An arginine in a positively charged stretch near the start of the target chain sat between the two halves of the starting antibody, touched by both its heavy chain and its light chain. The target was a DUF4258 domain-containing protein from the DPANN group, possibly just one domain of it. All structures and binding effects described here were computed, and none was measured.

Target sequence: MRKRIKYSLHAEKRMIERGISEEQIKQILEGPDFVKSEGSKRRAEKAIDERKIRIVYIEEENYIKIVTVF

Starting antibody Fv: VH: EVHLVESGGGLVQPGRSLRLSCAASGFTISDNDMHWVRQAPGKGLEWVSDITKIFDAIGYADSVKGRFTVSRDNAKNSLYLQMNSLRGEDTAIYYCAKIGESPGPFGGRGMNVWGQGTTVTVSS VL: DIQMTQSPILLSASVGDRVTITCRASQSVDNYFNWYQQRTNGSPRLLIYAASNLQSGVPSRFSGSGSGTDFTLTINSLQPDDEADYYCQQILVGPWYTFGAGTRLEIK

The predicted pose of the binder on its target:
């Protein structure tokens, strides 16, 4: 994956609140357990360190925007 | 103490090449998004290129795409800009900069460390 | 490509004044927006990140506001050392890391 990652304000806040690192976001994007596409958005999840982390993102031409994390 | 020091600038003829270096100290270059920004004489700031800490993504401004190459040497803790096919409009001070890790709720998203710049003059 | 329009291009003001510099993006950049200061013969210095957050070491007389497309840098109680060029910057959409053309602030 060679696109840079951008985070919405909401996603950044959720990552801080939940203690989710950018490295964990990278792990989800590189090898998700599940992915579902909904129009321009995708939902992905992966079990990391005994918890399931879920993201919603939009893949643009030159970057990936993380819309939310839960 | 965090520092960036650019070097490698000089006077060159159009069509020639230069390689700029940016030495980082006080932080690990591969842990940070790194950037080149230039400023032509009497003009504003123009973003040139970056390389990101996550995925090593590389970007270029349209004005330099295909002519300039950014790279990073983690062992030397240094950033480089190879500038080929130089033109008069590439004349500028070239700054190295990094995106910082801010303790704020959204992290640092600005270029919070800048070098002193190195001057490139492309003239016949 | 996104356009970043700063105004005014040149601003002249006196010590103690409150000054305002504005920047408009041609499309929304949320809060992926910064302000920089550059004194004569100096390197750029980050003032405001994420539209409204004051960078460490920057005096509290500087403040930023706005989101989306319209952003404002305010300097309260202007000091002599504030004579500089000021640049806005978006960091969300391509082309990447677009700067405005700059505002020169002169002290009378």
């Amino acid at each position: 994956m060679r696109k840079r990652i951008k985070y919405s304000l909401h996603a950044e806040k959720r990552m801080i609140e939940r203690g989710i690192s950018e490295e964990q976001i990278k792990q989800i994007l590189e090898g998700p357990d599940f992915v579902k596409s909904e129009g321009s958005k995708r939902r992905a999840e992966k079990a990391i360190d005994e918890r399931k982390i879920r993201i919603v993102y939009i893949e643009e031409e030159n970057y990936i925007k993380i819309v939310t994390v839960f | 103490e965090v520092h960036l020091v650019e070097s490698g600038g000089g006077l060159v003829q159009p069509g020639r090449s230069l390689r700029l270096s940016c030495a980082a100290s006080g932080f690990t270059i591969s842990d940070n998004d790194m950037h080149w920004v230039r400023q032509a004489p009497g003009k504003g700031l123009e973003w040139v290129s970056d390389i990101t800490k996550i995925f090593d993504a590389i970007g270029y401004a349209d004005s330099v795409k295909g002519r300039f190459t950014v790279s990073r040497d983690n062992a030397k803790n240094s950033l480089y800009l190879q500038m080929n096919s130089l033109r008069g409009e590439d004349t500028a001070i070239y700054y190295c900069a990094k995106i910082g890790e801010s303790p704020g709720p959204f992290g640092g998203r600005g270029m919070n460390v800048w070098g002193q710049g190195t001057t490139v003059t492309v003239s016949s | 490509d996104i356009q970043m329009t700063q105004s005014p291009i040149l601003l002249s003001a006196s010590v103690g004044d409150r000054v305002t510099i504005t920047c408009r993006a041609s499309q929304s950049v949320d809060n992926y927006f910064n302000w920089y200061q550059q004194r004569t013969n100096g390197s750029p210095r980050l003032l405001i990140y994420a539209a409204s957050n004051l960078q460490s070491g920057v005096p509290s007389r500087f403040s930023g506001s706005g989101s989306g497309t319209d952003f404002t840098l305010t300097i309260n109680s202007l000091q002599p050392d504030d004579e500089a060029d000021y640049y806005c910057q978006q960091i969300l959409v391509g082309p990447w890391y677009t700067f405005g053309a700059g505002t020169r602030l002169e002290i009378k």

Numbering is sequential along each chain, and residues without a heavy-chain or light-chain label belong to the target. The arginine, R4, formed a salt bridge with heavy-chain D50 and lay against light-chain W96. Heavy-chain F55 covered M1, I5, K26, L29 and E30, while heavy-chain CDR-H3 reached L9 and E12. Each candidate was made from, and compared with, the best design so far.

The first candidate, heavy-chain I58F, was predicted to bind more weakly. Both side chains only grazed R4, so the larger ring added no contact of its own. Small gains and losses elsewhere did not clearly explain the result.

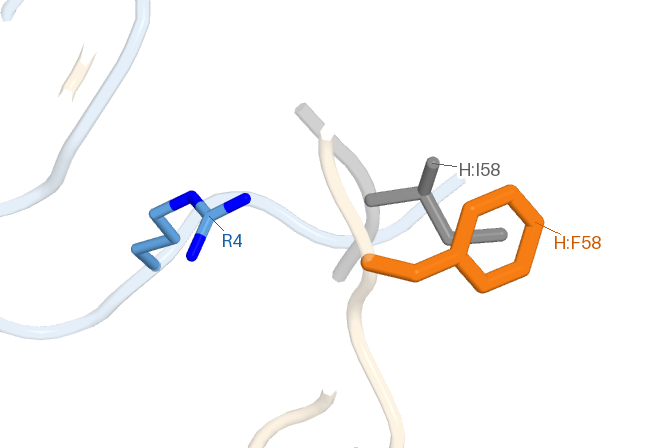
Heavy-chain I58F beside R4, with the old side chain gray, the new one orange and target residues blue. Here and below, any dashes link polar atoms that lie close in one sampled model; the discussion ignores those that don't recur across predictions.

With light-chain W96A, predicted affinity increased, and the mutation was kept. The tryptophan had rested against R4 and N62, whereas alanine made no lasting contact. However, light-chain P95 gained a backbone hydrogen bond to R4, and light-chain Y97 now lay against that arginine and hydrogen-bonded to it. Removing the bulky ring probably let its neighbors approach.

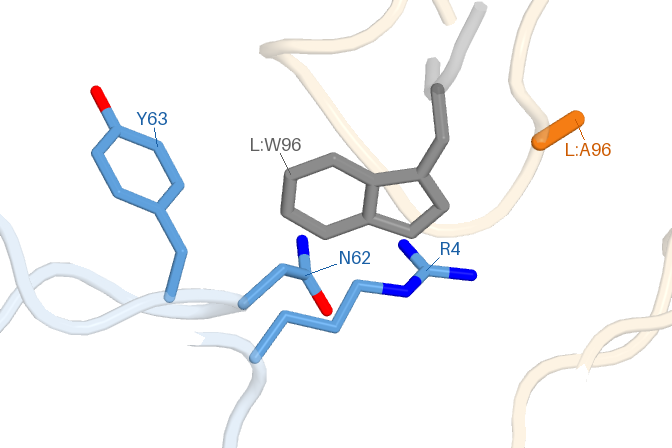
Light-chain W96A with R4, N62 and Y63.

Heavy-chain F55M with light-chain L92T gave a poorer predicted binder. Methionine kept I5 and K26 and made a backbone hydrogen bond to R2, but lost M1, L29 and E30. Threonine only brushed K6 and Y63, which leucine had covered. Either loss of nonpolar contact could have been responsible.

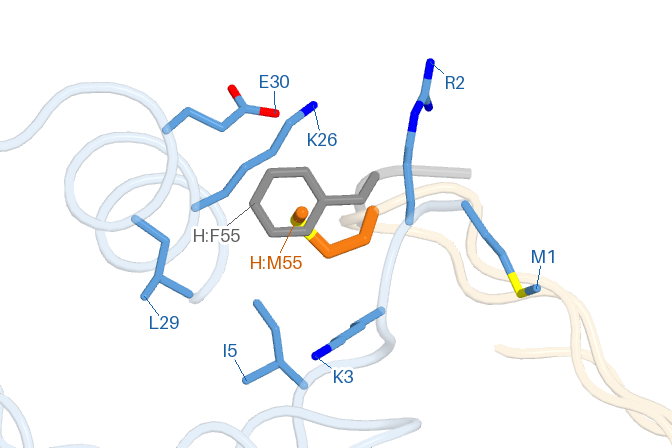
Heavy-chain F55M with M1, I5, K26, L29 and E30.

Pairing heavy-chain F55L with heavy-chain F106Y lowered predicted affinity. Leucine reached R2, I5, K26 and E30 but not M1 or L29, and tyrosine lost the phenylalanine's contact with E12. Neither mutation was isolated, though both replacements of heavy-chain F55 suggested that a broad ring spans this patch better.

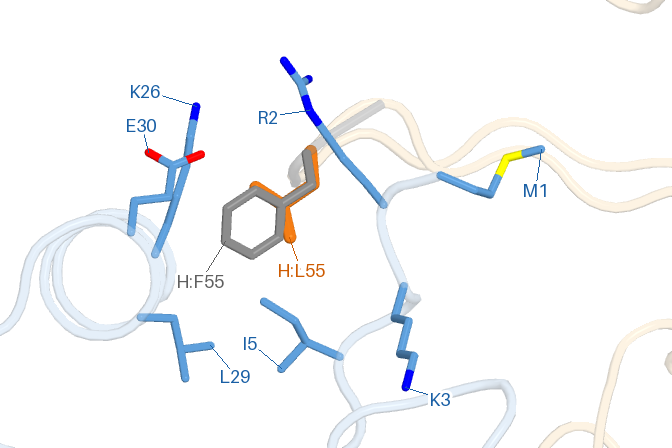
Heavy-chain F55L with M1, R2, I5, K26, L29 and E30.

The calculation favored the next candidate, heavy-chain G107S with light-chain Y32F, and both mutations were carried forward. Like the glycine, the serine had no persistent target contact. Phenylalanine stayed against K6 but gave up the tyrosine's hydrogen bond to the Y7 backbone. That bond appeared dispensable, but the contacts did not explain the gain.

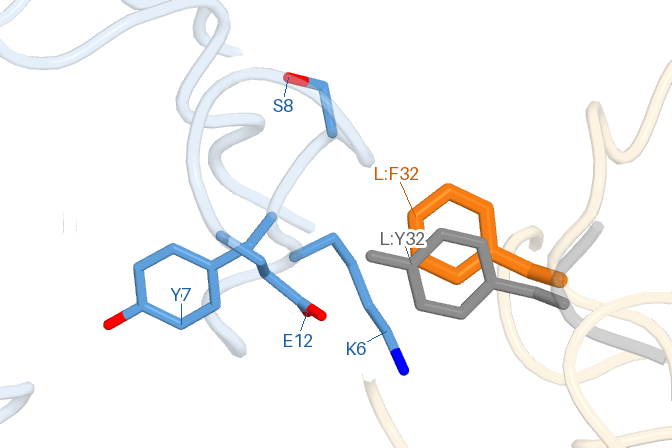
Light-chain Y32F with K6, Y7, S8 and E12.

A candidate carrying heavy-chain T52N and light-chain L92D was predicted to bind much more weakly. Asparagine, like threonine, hardly reached R4. Aspartate traded leucine's packing against K6 and Y63 for a salt bridge with K6, while light-chain I91 and Y97 both lost their hydrogen bonds to that lysine.

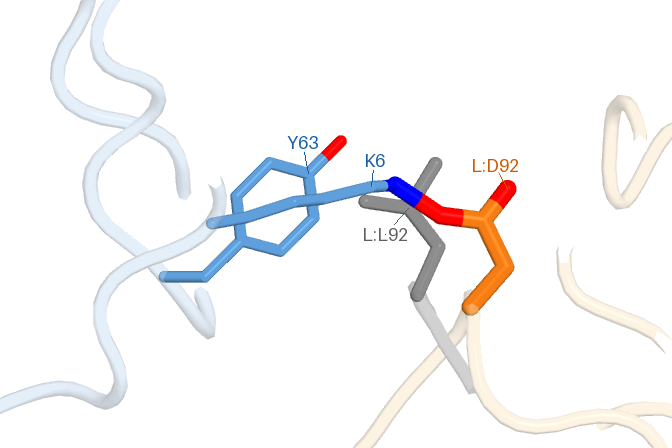
Light-chain L92D with K6 and Y63.

For light-chain D30A with light-chain Y97K, predicted affinity was far lower. The aspartate had paired with K65, and the tyrosine had hydrogen-bonded to R4 and K6. The complex could not be modelled reliably, so any new contacts were unknown. Removing a negative charge and adding a positive one plausibly suited this basic surface badly.

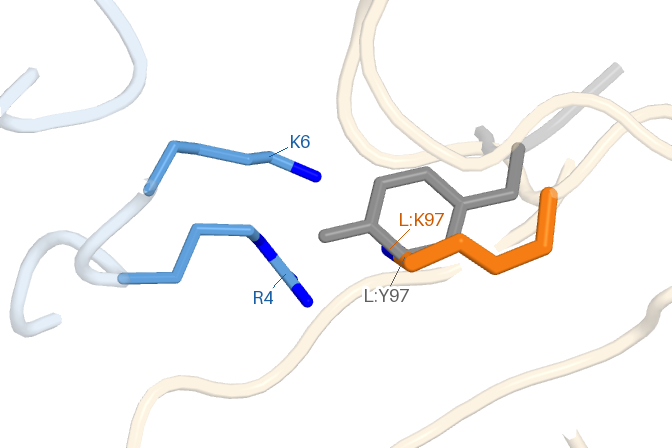
Light-chain Y97K with R4 and K6.

On its own, light-chain L92D was disfavored by the calculation. The salt bridge with K6 again replaced packing against K6 and Y63, and the bridges from light-chain D30 to K65 and heavy-chain R109 to E12 disappeared. An exposed ion pair must compete with water and may not repay lost packing. The decline was smaller than with heavy-chain T52N present, suggesting that mutation had added to the cost.

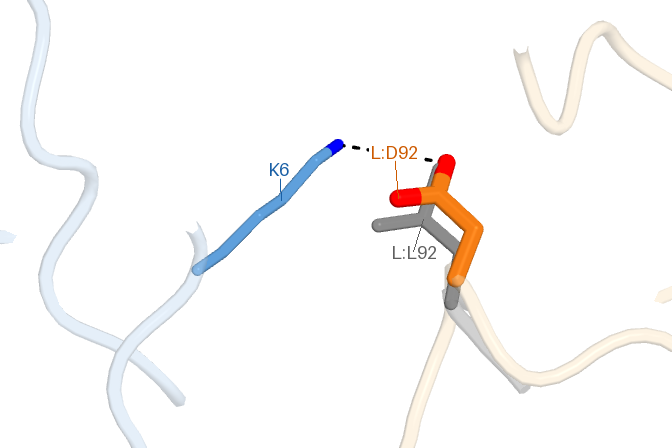
Light-chain L92D beside K6, with the old binder laid onto the new pose.

Combining heavy-chain T52N with heavy-chain G59K decreased predicted affinity sharply. Both original residues lay at the fringe of R4, and no trustworthy pose emerged for the candidate. Lysine might have crowded or repelled the arginine, although its effect could not be separated from that of the asparagine.

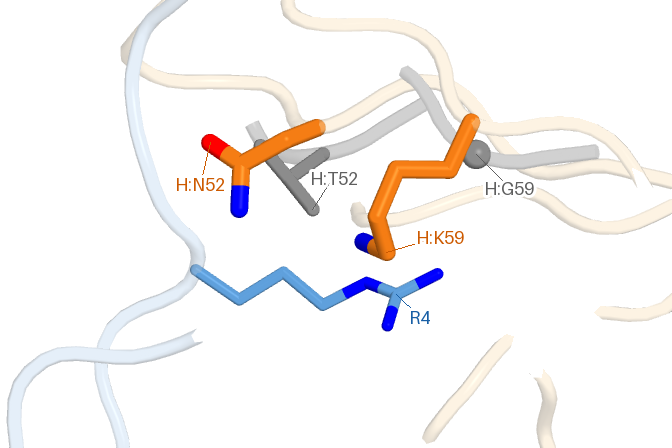
Heavy-chain T52N and G59K near R4, with the candidate laid onto the earlier design's pose.

Heavy-chain K53S with light-chain I91L was predicted to bind more weakly. Serine, short and uncharged, lost the lysine's salt bridge with E22, and heavy-chain I54 came away from I5. Leucine preserved the backbone hydrogen bond to K6, making the heavy-chain mutation the likelier cause.

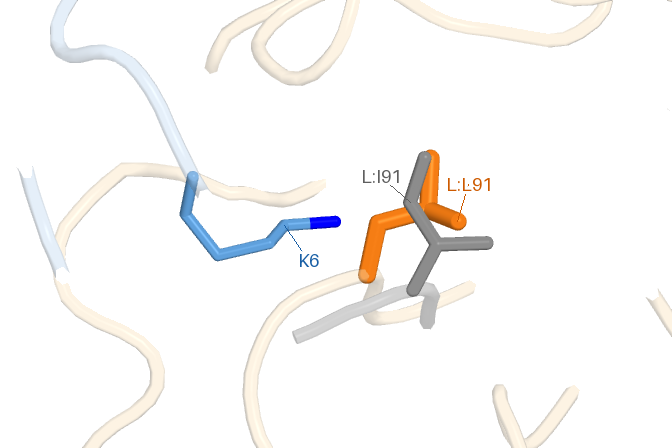
Light-chain I91L beside K6.

Light-chain G94N made a poorer predicted binder. Asparagine touched and hydrogen-bonded to R4, but the glycine's backbone bond to N62 was lost, as was the one from light-chain P95 to R4. Glycine allows backbone angles that most residues resist, and this loop may have relied on them.

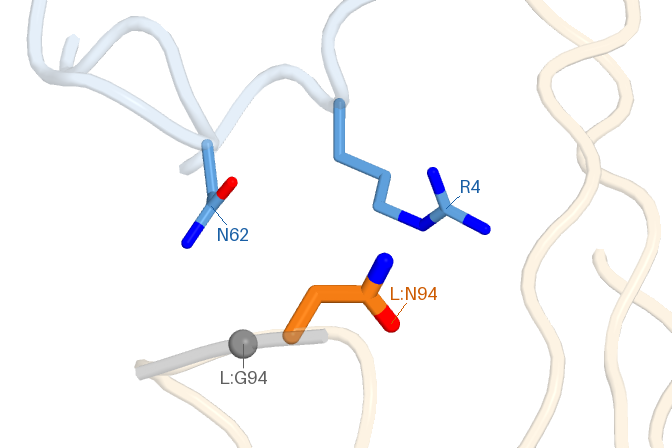
Light-chain G94N with R4 and N62.

At the neighboring position, light-chain P95S brought a large decrease in predicted affinity. Serine only skimmed R4 and N62, the proline's backbone hydrogen bond to R4 vanished, and light-chain G94 released N62. Proline's rigid ring probably held the loop in a shape that presented its backbone to the target.

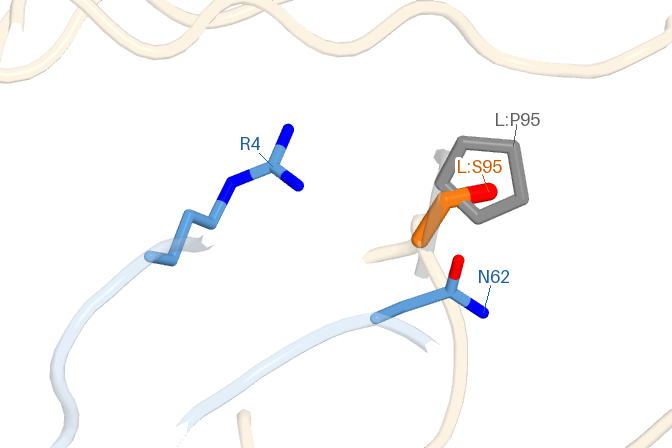
Light-chain P95S with R4 and N62.

Heavy-chain D50N together with heavy-chain F106M was strongly disfavored by the calculation. The mutations removed the charge that paired with R4 and the ring that lay against E12. The resulting pose was too uncertain to interpret, and either change could have mattered.

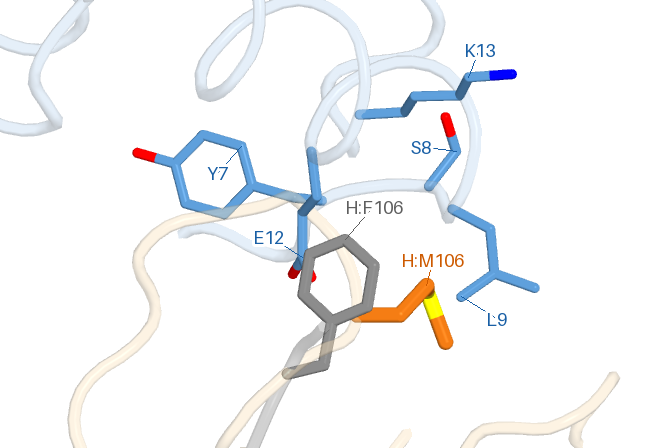
Heavy-chain F106M near Y7, L9 and E12, with the candidate laid onto the earlier design's pose.

Predicted affinity was much lower for light-chain F32Y with light-chain Y97I. The restored tyrosine regained its hydrogen bond to the Y7 backbone. Isoleucine, however, kept none of the contacts with R4 and K6, and the backbone bonds from light-chain G94 and P95 also disappeared. Since earlier designs had accommodated light-chain Y32, losing light-chain Y97 was the more plausible cause.

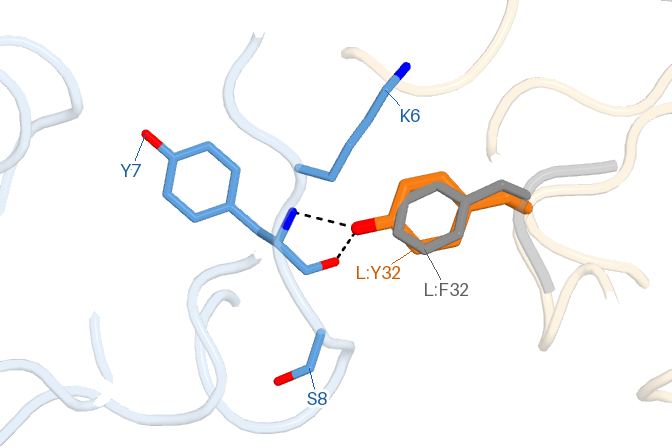
Light-chain F32Y with K6, Y7 and S8.

The candidate with heavy-chain A57V and heavy-chain P105H was predicted to bind more tightly, and it became the best design so far. Valine extended alanine's contact with K3 and R4 to R2, as might suit a nonpolar group beside the hydrocarbon stems of basic residues. Histidine, like proline, made no consistent contact, though an effect on loop shape could not be excluded.

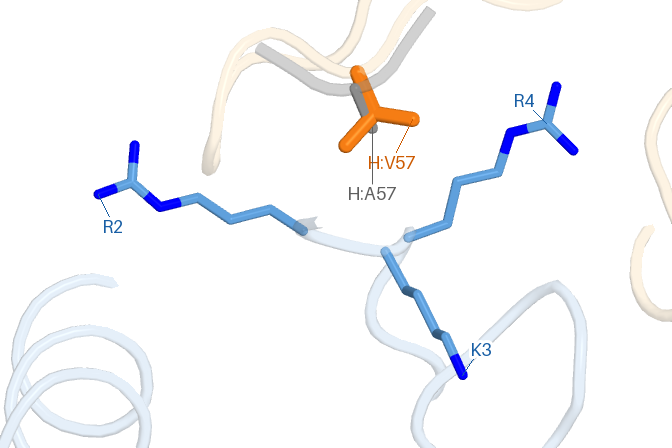
Heavy-chain A57V with R2, K3 and R4.

Predicted affinity decreased with heavy-chain S107R and light-chain L92I. Where serine had only grazed Y7, arginine formed a salt bridge with E22. Isoleucine kept Y63 but lost K6, while light-chain G94 and P95 lost their backbone bonds to N62 and R4. The new ion pair apparently did not offset the loosened light-chain loop.

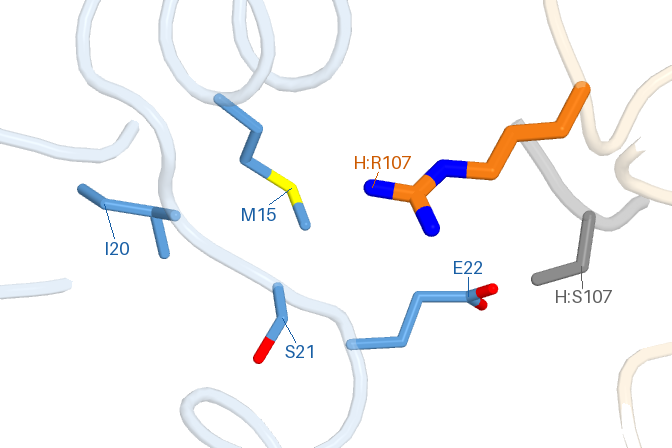
Heavy-chain S107R with M15, I20 and E22, with the old binder laid onto the new pose.

Heavy-chain G104L with heavy-chain G108R produced a better predicted binder, and both were retained. Leucine remained at the edge of E12 and I16, much as glycine had. Arginine turned a position without stable contact into one that hydrogen-bonded to the Y7 backbone, lay along L9 and formed a salt bridge with E12. Its long stem and charged tip seemed well matched to this mixed surface, though it was never tried alone.

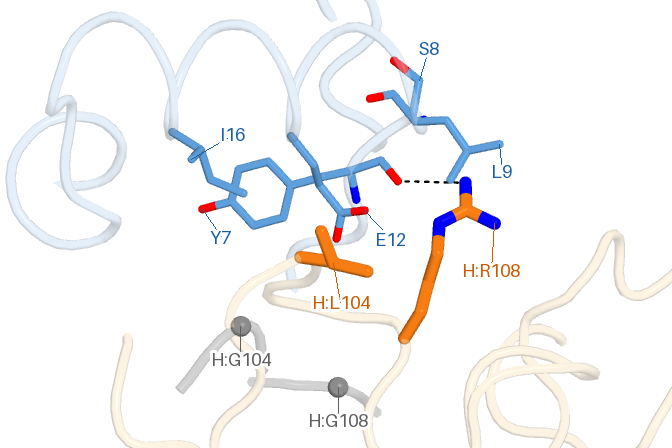
Heavy-chain G108R and G104L with Y7, L9, E12 and I16, with the old binder laid onto the new pose.

Heavy-chain S107N with light-chain L92F was disfavored by the calculation. The serine had by now settled against K6 and Y7; asparagine lost K6 but added a hydrogen bond to the I5 backbone. Phenylalanine exchanged leucine's contact with Y63 for a backbone bond to K6, while light-chain I91, G94 and P95 all lost theirs to the target. The larger ring may have displaced the loop.

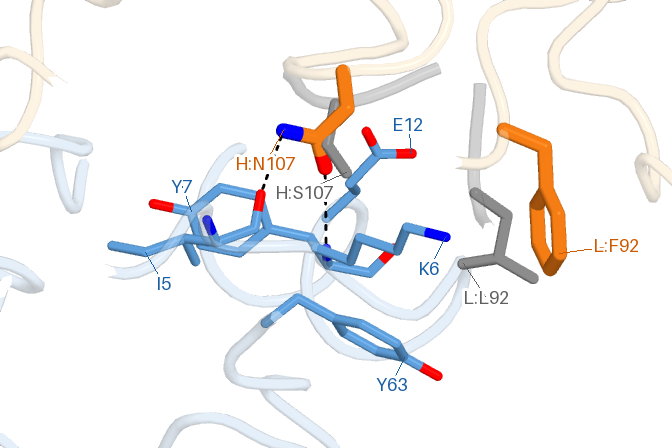
Heavy-chain S107N and light-chain L92F with I5, K6, Y7, E12 and Y63.

The best design overall carried heavy-chain A57V, G104L, P105H, G107S and G108R, with light-chain Y32F and W96A. It was predicted to bind far more tightly than the starting antibody, with a confidently modelled interface.

Final sequence: VH: EVHLVESGGGLVQPGRSLRLSCAASGFTISDNDMHWVRQAPGKGLEWVSDITKIFDVIGYADSVKGRFTVSRDNAKNSLYLQMNSLRGEDTAIYYCAKIGESPLHFSRRGMNVWGQGTTVTVSS VL: DIQMTQSPILLSASVGDRVTITCRASQSVDNFFNWYQQRTNGSPRLLIYAASNLQSGVPSRFSGSGSGTDFTLTINSLQPDDEADYYCQQILVGPAYTFGAGTRLEIK

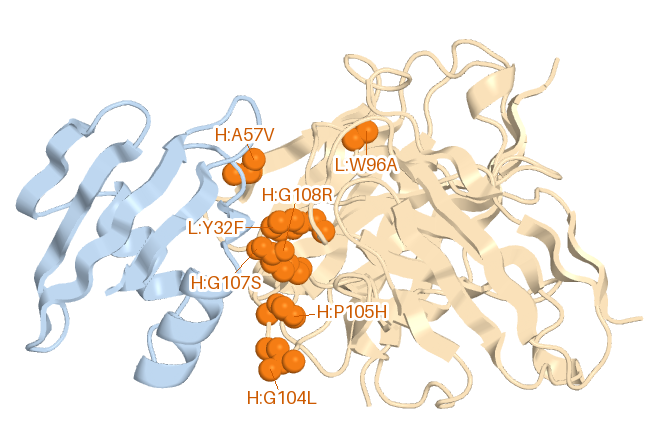
The final complex, with the target pale blue, the binder pale orange and side chains that differ from the start shown as orange spheres.

The predictions favored a binder that surrounds R4 and K6, using an acid at heavy-chain 50 and a hydrogen-bonding aromatic at light-chain 97. The loop beside them did best with leucine at light-chain 92, glycine at 94, proline at 95 and a small residue at 96, alongside a backbone bond from light-chain I91 to K6. Heavy-chain F55 supplied a broad ring for the patch around I5 and L29, and heavy-chain V57 a compact nonpolar group for R2 through R4.

On the acidic side, the favored design placed heavy-chain R108 at E12 and heavy-chain K53 and R109 at E22. Heavy-chain F106 lay against Y7, M15 and I16, with the small, polar heavy-chain S107 at the Y7 backbone. Several of these preferences rested on paired mutations and remained tentative. The predictions argued against adding positive charge near R4 and K6, shrinking the ring at heavy-chain 55, and gaining a salt bridge or hydrogen bond at the expense of existing packing and backbone bonds.